We begin with a 118-residue nanobody set against a largely helical surface of its target, a metal-sensitive transcriptional regulator from Sulfobacillus.

Target sequence: MQPTSPNVREVFWDVEDMMRRLRRIEGQVRGVEAMVQRAESCQAVLTQVAAIEGAIKQVARIISACSVAERVVEISDGQLDATQVRTVIKDVLRSG

Starting design: EVQLVESGGGLVQPGGSLRLSCAASGYTDDIVLMGWYRQAPGKGREFVAAILKGGSTLYADSVKGRFTISRDNSKNTVYLQMNSLRAEDTAVYYCAALTYSPGQPPYWGQGTQVTVSS

Here is the predicted structure of the unmutated complex.
């Protein structure tokens, strides 16, 4: 029986933080909707859209790091303990 | 594509040392992990050691304290220094590389034989 590695998503995934980021993006999109309805300047709308792009990129980096860490744990055939899984996560986030 | 070439295997007495090398070529910028796995006759392949892009190292419990993984300045060659070798370390040692690309299988080298015998 081989050892079981911890679930990467449980060690990595701060659900509350991710939901907060996603809800902020949702609100920003609704803000752009309202700005367009009010015919605000293209420059003002563009600035808000750029903020949304930045927020989405941060979410994508977090998800990408999680995906890579899952693959590293998989290739290690369940032989990493929780400390080593955390090491993988930190390395991927720092280098990604 | 990534190509991996191992070297450094051989015959050694118990308590001896060997150093394995693995050179990576091709699209190496996307490599997130390079590492060593081994397979003894009649057994499955098992993880030995790995070095991550950020420099962190990982070891199986069975080799911790005896084996050291490192890499050169280019980060395209990794080394496995194997000290205090035991008969149970006898295996074919494979170099592996994992990339960032989702769904891409690991790349594997051809393997190099390590035999620890009296």
């Amino acid at each position: 029986m081989q050892p079981t590695s911890p679930n990467v998503r449980e060690v990595f995934w701060d659900v509350e933080d991710m939901m907060r980021r996603l809800r902020r993006i949702e609100g920003q999109v609704r803000g752009v909707e309202a700005m367009v309805q009010r015919a605000e300047s293209c420059q003002a709308v563009l600035t808000q859209v750029a903020a949304i792009e930045g927020a989405i990129k941060q979410v994508a980096r977090i998800i990408s790091a999680c995906s890579v860490a899952e693959r590293v744990v998989e290739i290690s055939d369940g032989q990493l303990d929780a400390t080593q899984v955390r090491t993988v996560i930190k390395d991927v986030l720092r280098s990604g | 594509e990534v190509q991996l070439v191992e070297s450094g295997g051989g015959l050694v007495q118990p308590g001896g040392s060997l150093r394995l090398s693995c050179a990576a070529s091709g699209y190496t910028d996307d490599i997130v992990l390079m590492g060593w796995y081994r397979q003894a006759p009649g057994k499955g392949r098992e993880f030995v050691a790995a070095i991550l892009k950020g420099g962190s190292t990982l070891y199986a419990d069975s080799v911790k304290g005896r084996f050291t993984i490192s890499r050169d300045n280019s980060k395209n060659t990794v080394y496995l220094q194997m000290n205090s070798l035991r008969a149970e370390d006898t295996a074919v040692y494979y170099c592996a590389a994992l990339t960032y690309s989702p769904g891409q299988p690991p790349y594997w080298g051809q393997g190099t034989q390590v035999t620890v015998s009296s």

Numbering is sequential along each chain and follows no antibody scheme. Every structure here is computed rather than measured, as is every verdict on whether a change helps binding.

The binder's CDR1 rests on the target's V68 and V72, while CDR3 reaches V68, V72 and I75 and offers backbone hydrogen bonds to R71. CDR2 lies along the target from L80 to S95, hydrogen bonding to Q84, D91 and R94. Framework residues Y37 and F47 cover the target's I75, S76, Q79 and L80.

## Candidate 1: P102V

The binder's P102, in CDR3, only grazes the target's R71. With valine here, the binder is predicted to perform like the starting design. Valine brushes the target's S67 and R71, and the binder's L58 slips off target Q84. This position seems too peripheral to matter much, and we keep proline.

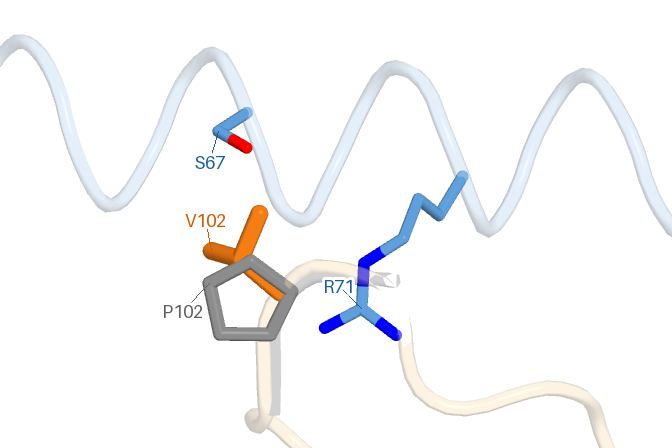
P102V beside the target's S67 and R71, with the old side chain gray, the new one orange and target residues blue. Throughout, dashed lines are the polar contacts of just the one model drawn; the text goes by what most predictions agree on, which may be fewer bonds.

## Candidate 2: V32W

In CDR1, the binder's V32 sits against the target's V68. For tryptophan, the computed call is worse. Yet the ring reaches the target's V68, V72 and V92, and the binder's G54 gains a backbone hydrogen bond to target S95. These contacts don't explain the loss, though fitting so large a ring may carry a cost. Valine stays.

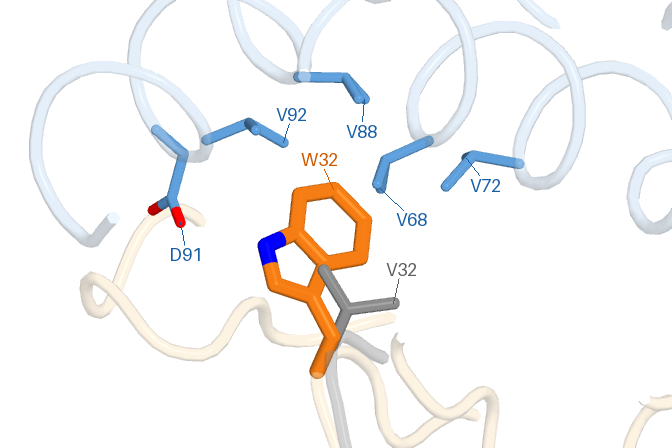
V32W with the target's V68, V72 and V92.

## Candidate 3: L33E

Next door, the binder's L33 leans on the target's V72. If it becomes glutamate, predicted affinity will probably stay put. Glutamate still touches V72, perhaps through its methylene groups while the charge remains exposed. We stay with leucine.

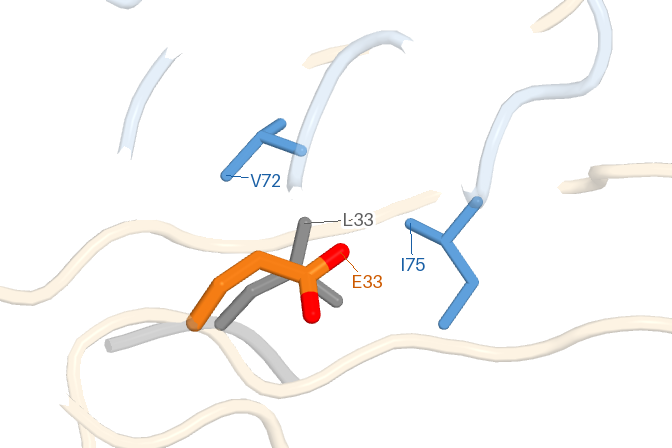
L33E near the target's V72 and I75.

## Candidate 4: L98W

The binder's L98, in CDR3, nestles against the target's R71 and V72. The tryptophan variant is expected to bind far less tightly than the best design so far. No reliable bound structure emerges, so we have no new contacts to read. The ring may simply be too large for the space, and we drop it.

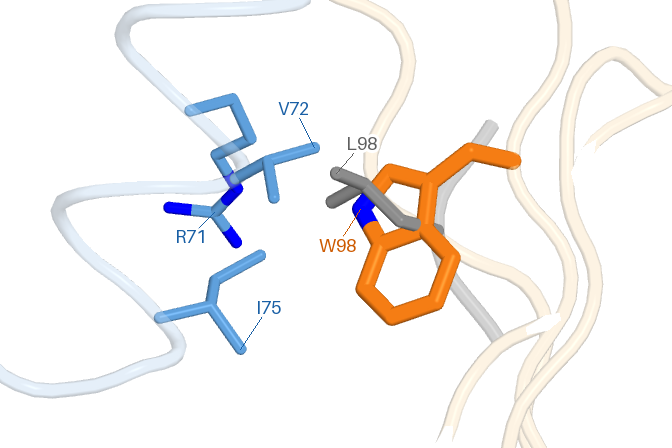
L98W with the target's R71, V72 and I75.

## Candidate 5: Y100H

Further along CDR3, the binder's Y100 contacts the target's V68. With histidine, the modelled binder matches the best design so far. Histidine keeps that contact, although the binder's F47 loses touch with target L80. A smaller ring apparently suffices, but gives us no reason to switch.

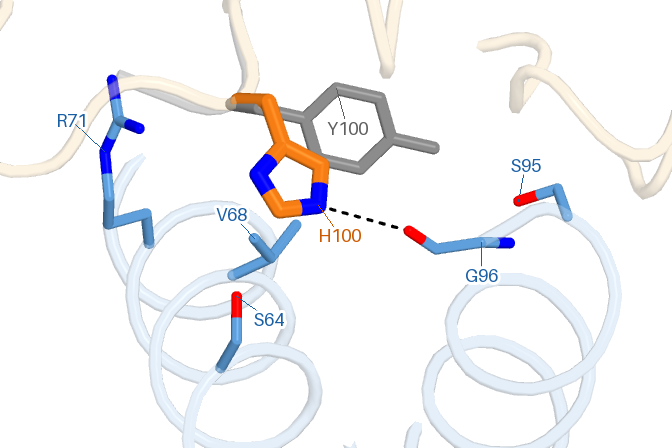
Y100H near the target's S64, V68 and R71.

## Candidate 6: L52F

In CDR2, the binder's L52 lies against the target's V88 and D91. For phenylalanine, the prediction is far worse. The complex cannot be modelled with confidence, so any explanation is tentative. Both side chains are hydrophobic, which suggests that the ring's size or shape is the problem. Leucine remains.

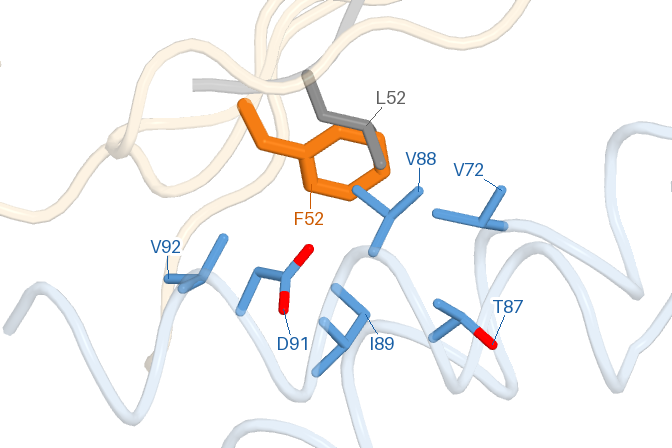
L52F among the target's T87, V88, D91 and V92.

## Candidate 7: Y100F

We return to the binder's Y100, on the target's V68, and remove its hydroxyl. Affinity is predicted to hold steady. Phenylalanine also rests on V68, so, taken with the histidine result, the hydroxyl looks dispensable. We carry on with tyrosine.

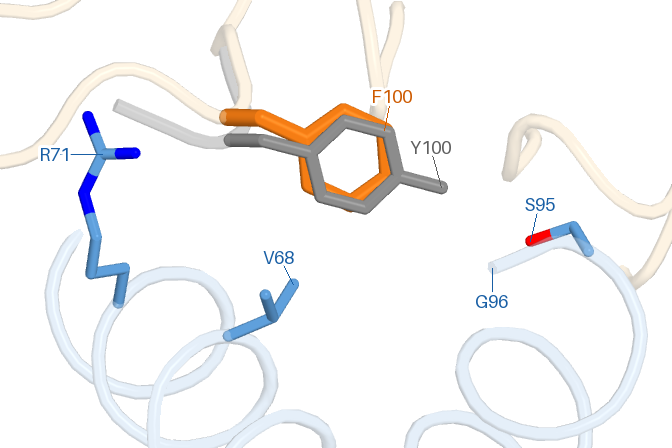
Y100F beside the target's V68 and R71.

## Candidate 8: L33F

Now the binder's L33, which touches the target's V72, becomes phenylalanine. This variant is expected to bind more tightly than the best design so far.

The ring still contacts V72, and the differences appear elsewhere. The binder's Y37 now touches and hydrogen bonds to target S76, and its R45 makes a backbone hydrogen bond to target Q79. Meanwhile, binder F47 leaves target S76, and binder L58 leaves target V88. Since glutamate was neutral here, hydrophobicity alone is an unlikely explanation. The ring may instead settle the framework differently against the target. We carry L33F forward.

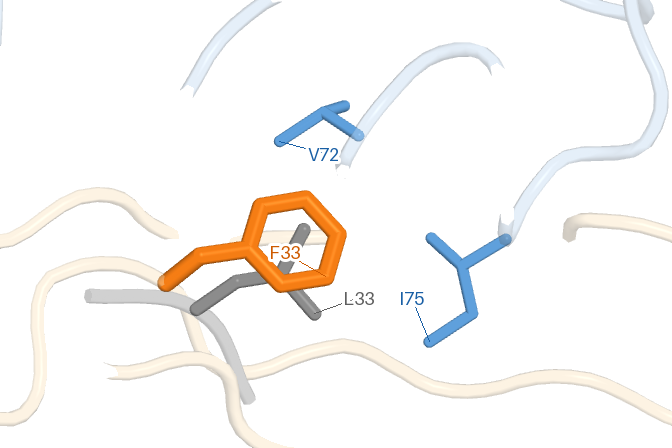
L33F with the target's V72 and I75.

## Candidate 9: T99N

The binder's T99 makes a backbone hydrogen bond to the target's R71. With asparagine, the binder is predicted to do as well as the best design so far, which now contains L33F. The bond survives, presumably because the main chain provides it. Threonine stays.

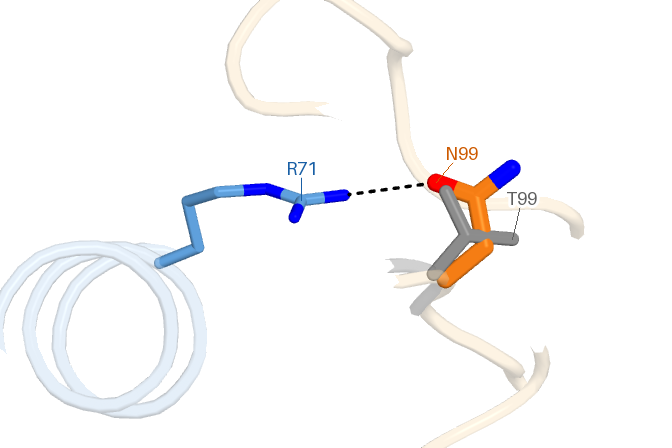
T99N beside the target's R71.

## Candidate 10: L98F

The binder's L98 now touches the target's I75 as well as R71 and V72. For phenylalanine, the computed verdict is worse. It reaches the same residues, so the contacts alone don't account for the decline. Together with tryptophan, though, it suggests crowding that grows with ring size. We discard the change.

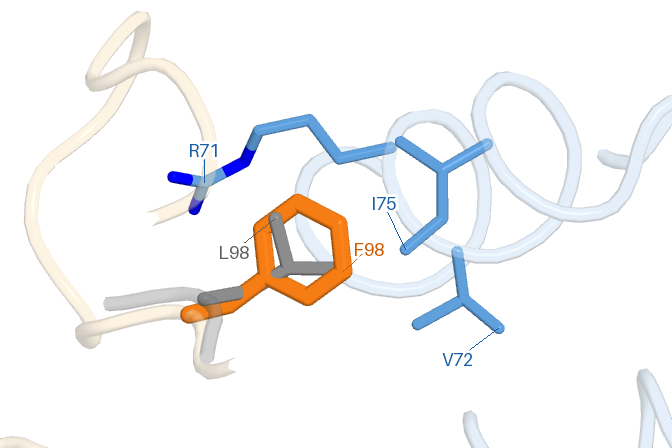
L98F against the target's R71, V72 and I75.

## Candidate 11: S101R

The binder's S101 also hydrogen bonds to the target's R71 through its backbone. Should it become arginine, modelled affinity is likely to stay where it is. The bond persists, and the new charge may point away from R71, avoiding repulsion. We retain serine.

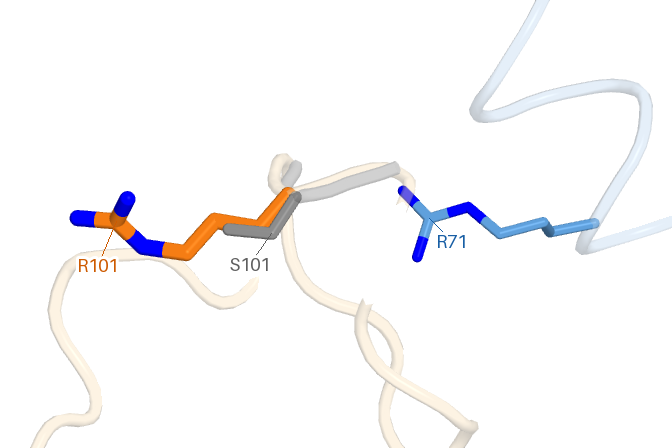
S101R beside the target's R71.

## Candidate 12: P102S

The binder's P102 lightly brushes the target's S67 and R71. The serine variant is expected to bind as well as the best design so far. Its contacts are equally faint. As with valine, losing proline's rigidity appears to cost little at this edge, and we leave the design alone.

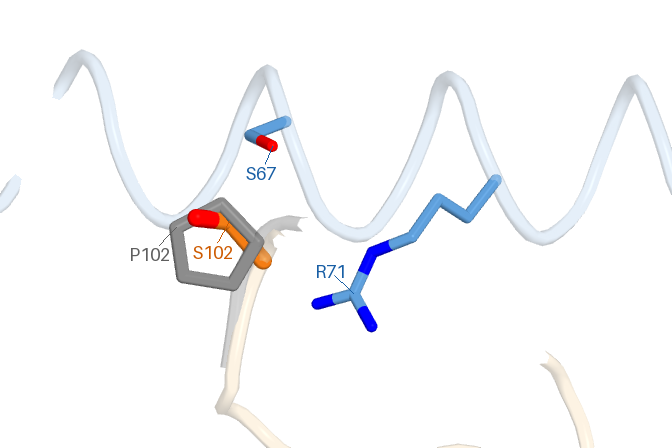
P102S near the target's S67 and R71.

## Candidate 13: L52Q

The binder's L52 currently touches the target's T87, V88 and D91. With glutamine, the binder is predicted to fall far short of the best design so far.

Glutamine keeps only V88, and the binder's G55 and S56 lose their hydrogen bonds to target D91. New contacts, from binder F33 and L58 to target V88 and from L58 to target L80, evidently don't compensate. Leucine may hold CDR2 in place over D91 through a fit that neither a polar amide nor a bulky ring reproduces. We keep it.

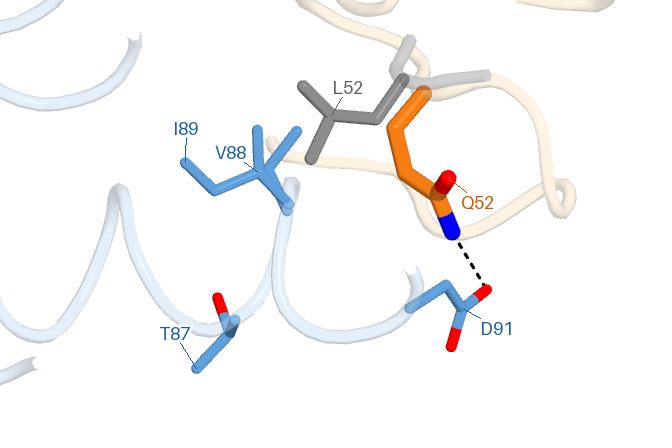
L52Q with the target's T87, V88 and D91.

## Candidate 14: K53Y

The binder's K53 rests on the target's S95. For tyrosine, the computed call is no difference. It rests on S95 too, which suggests that this contact doesn't need a positive charge. Lysine remains.

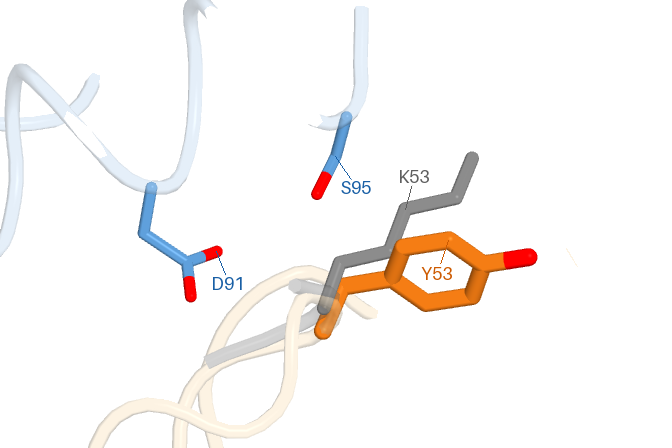
K53Y near the target's D91 and S95.

## Candidate 15: S56D

The binder's S56 sits against the target's D91, hydrogen bonding through both backbone and side chain. With aspartate, predicted affinity will probably be unchanged. The backbone bond remains, and aspartate touches the target's T87 and forms a salt bridge with R94. But it gives up the side-chain bond and puts a negative charge close to D91. Gains and losses plausibly cancel, and we stay with serine.

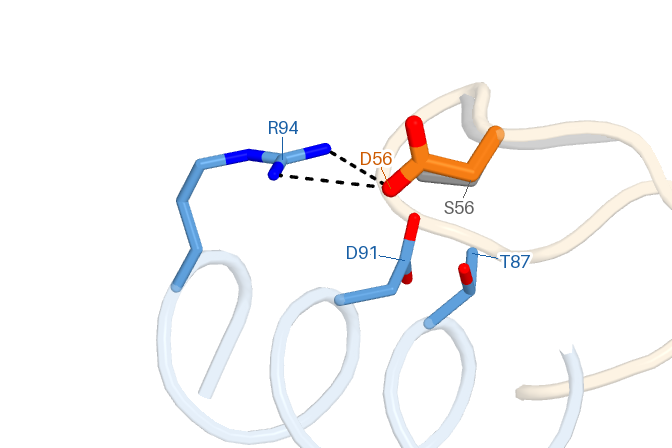
S56D among the target's T87, D91 and R94.

## Candidate 16: L98V

Here the binder's L98, against the target's R71, V72 and I75, is shortened to valine. The variant is expected to bind more tightly than the best design so far.

Valine keeps R71 and V72 but lets go of I75, while the binder's Y100 gains contacts with the target's S64 and V92. A smaller side chain may let CDR3 settle more comfortably, which would also explain why both aromatics fared poorly. L98V joins L33F.

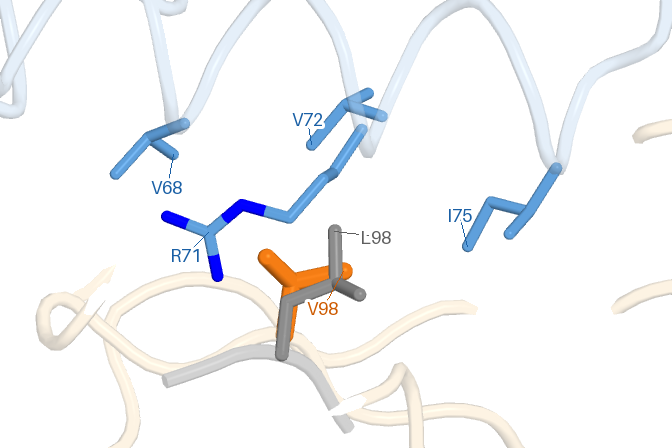
L98V with the target's V68, R71, V72 and I75.

## Candidate 17: S101W

The binder's S101, with its backbone bond to the target's R71, now becomes tryptophan. The binder is predicted to perform like the updated best design so far. Again the bond holds. Serine, arginine and tryptophan all serve, so the side chain probably faces open space. We keep serine.

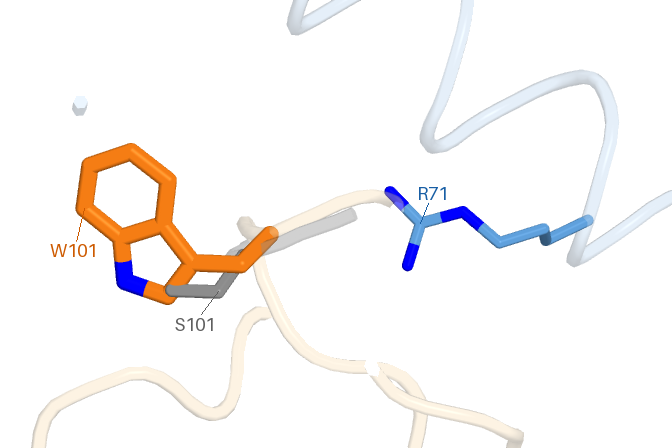
S101W beside the target's R71.

## Candidate 18: L58I

In CDR2, the binder's L58 touches the target's Q84 and T87. For isoleucine, the prediction is no difference. It keeps those contacts and adds target L80, but a similar hydrophobic side chain seems to do much the same job. Leucine stays.

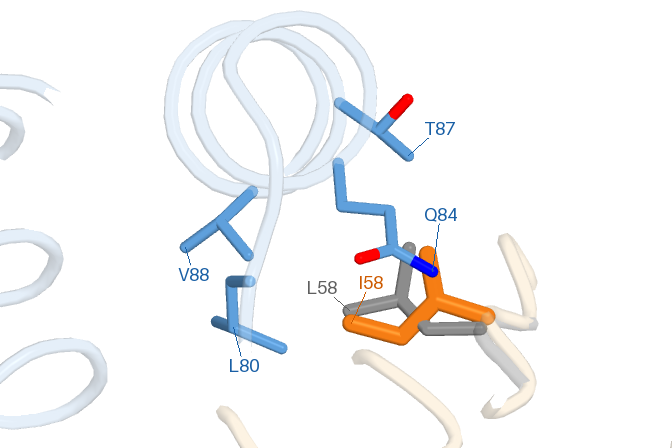
L58I with the target's L80, Q84 and T87.

## Candidate 19: L52R

The binder's L52, against the target's T87, V88 and D91, becomes arginine. Affinity is predicted to fall sharply.

Arginine touches the target's V88 and I89 and forms a salt bridge with D91. Elsewhere, binder F33, V98 and Q104 gain contacts with target V88, V68 and R71, respectively. However, the binder's G54 and G55 lose their backbone hydrogen bonds to D91, and its K53 leaves target S95. As with glutamine, CDR2 appears displaced, and a salt bridge doesn't seem to repay that. We drop the change.

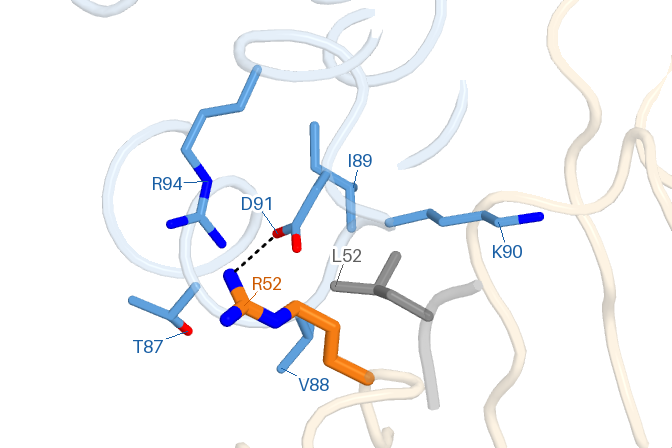
L52R among the target's V88, I89 and D91.

## What this target wants

The best design overall is L33F/L98V. It is predicted to bind far better than the start, with moderate confidence in the modelled interface.

Final design: EVQLVESGGGLVQPGGSLRLSCAASGYTDDIVFMGWYRQAPGKGREFVAAILKGGSTLYADSVKGRFTISRDNSKNTVYLQMNSLRAEDTAVYYCAAVTYSPGQPPYWGQGTQVTVSS

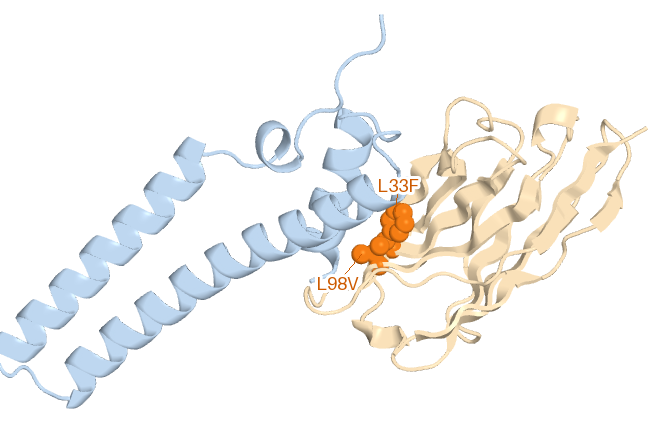
The final complex, with the target pale blue, the binder pale orange and the changed side chains, F33 and V98, as orange spheres.

The predictions favor carefully sized side chains over the target's hydrophobic V68, V72 and V88. On the binder, that means valine at 32, phenylalanine at 33, a small valine at 98 and, above all, leucine at 52, where every replacement tried is far worse.

They also favor preserving the hydrogen bonds from the binder's G54, G55 and S56 to target D91, and from the backbone at 99 to 101 to target R71. The binder's framework residues Y37, R45, F47 and W108 cover the target around I75 to L80, though none was varied. Binder positions 53, 56, 58 and 99 to 102 tolerate the changes tried without a predicted gain.

What the predictions discourage is tryptophan at binder position 32, aromatic bulk at 52 or 98, and polar or charged side chains at 52. An extra contact or salt bridge appears to be worth little if it disturbs the fit around it.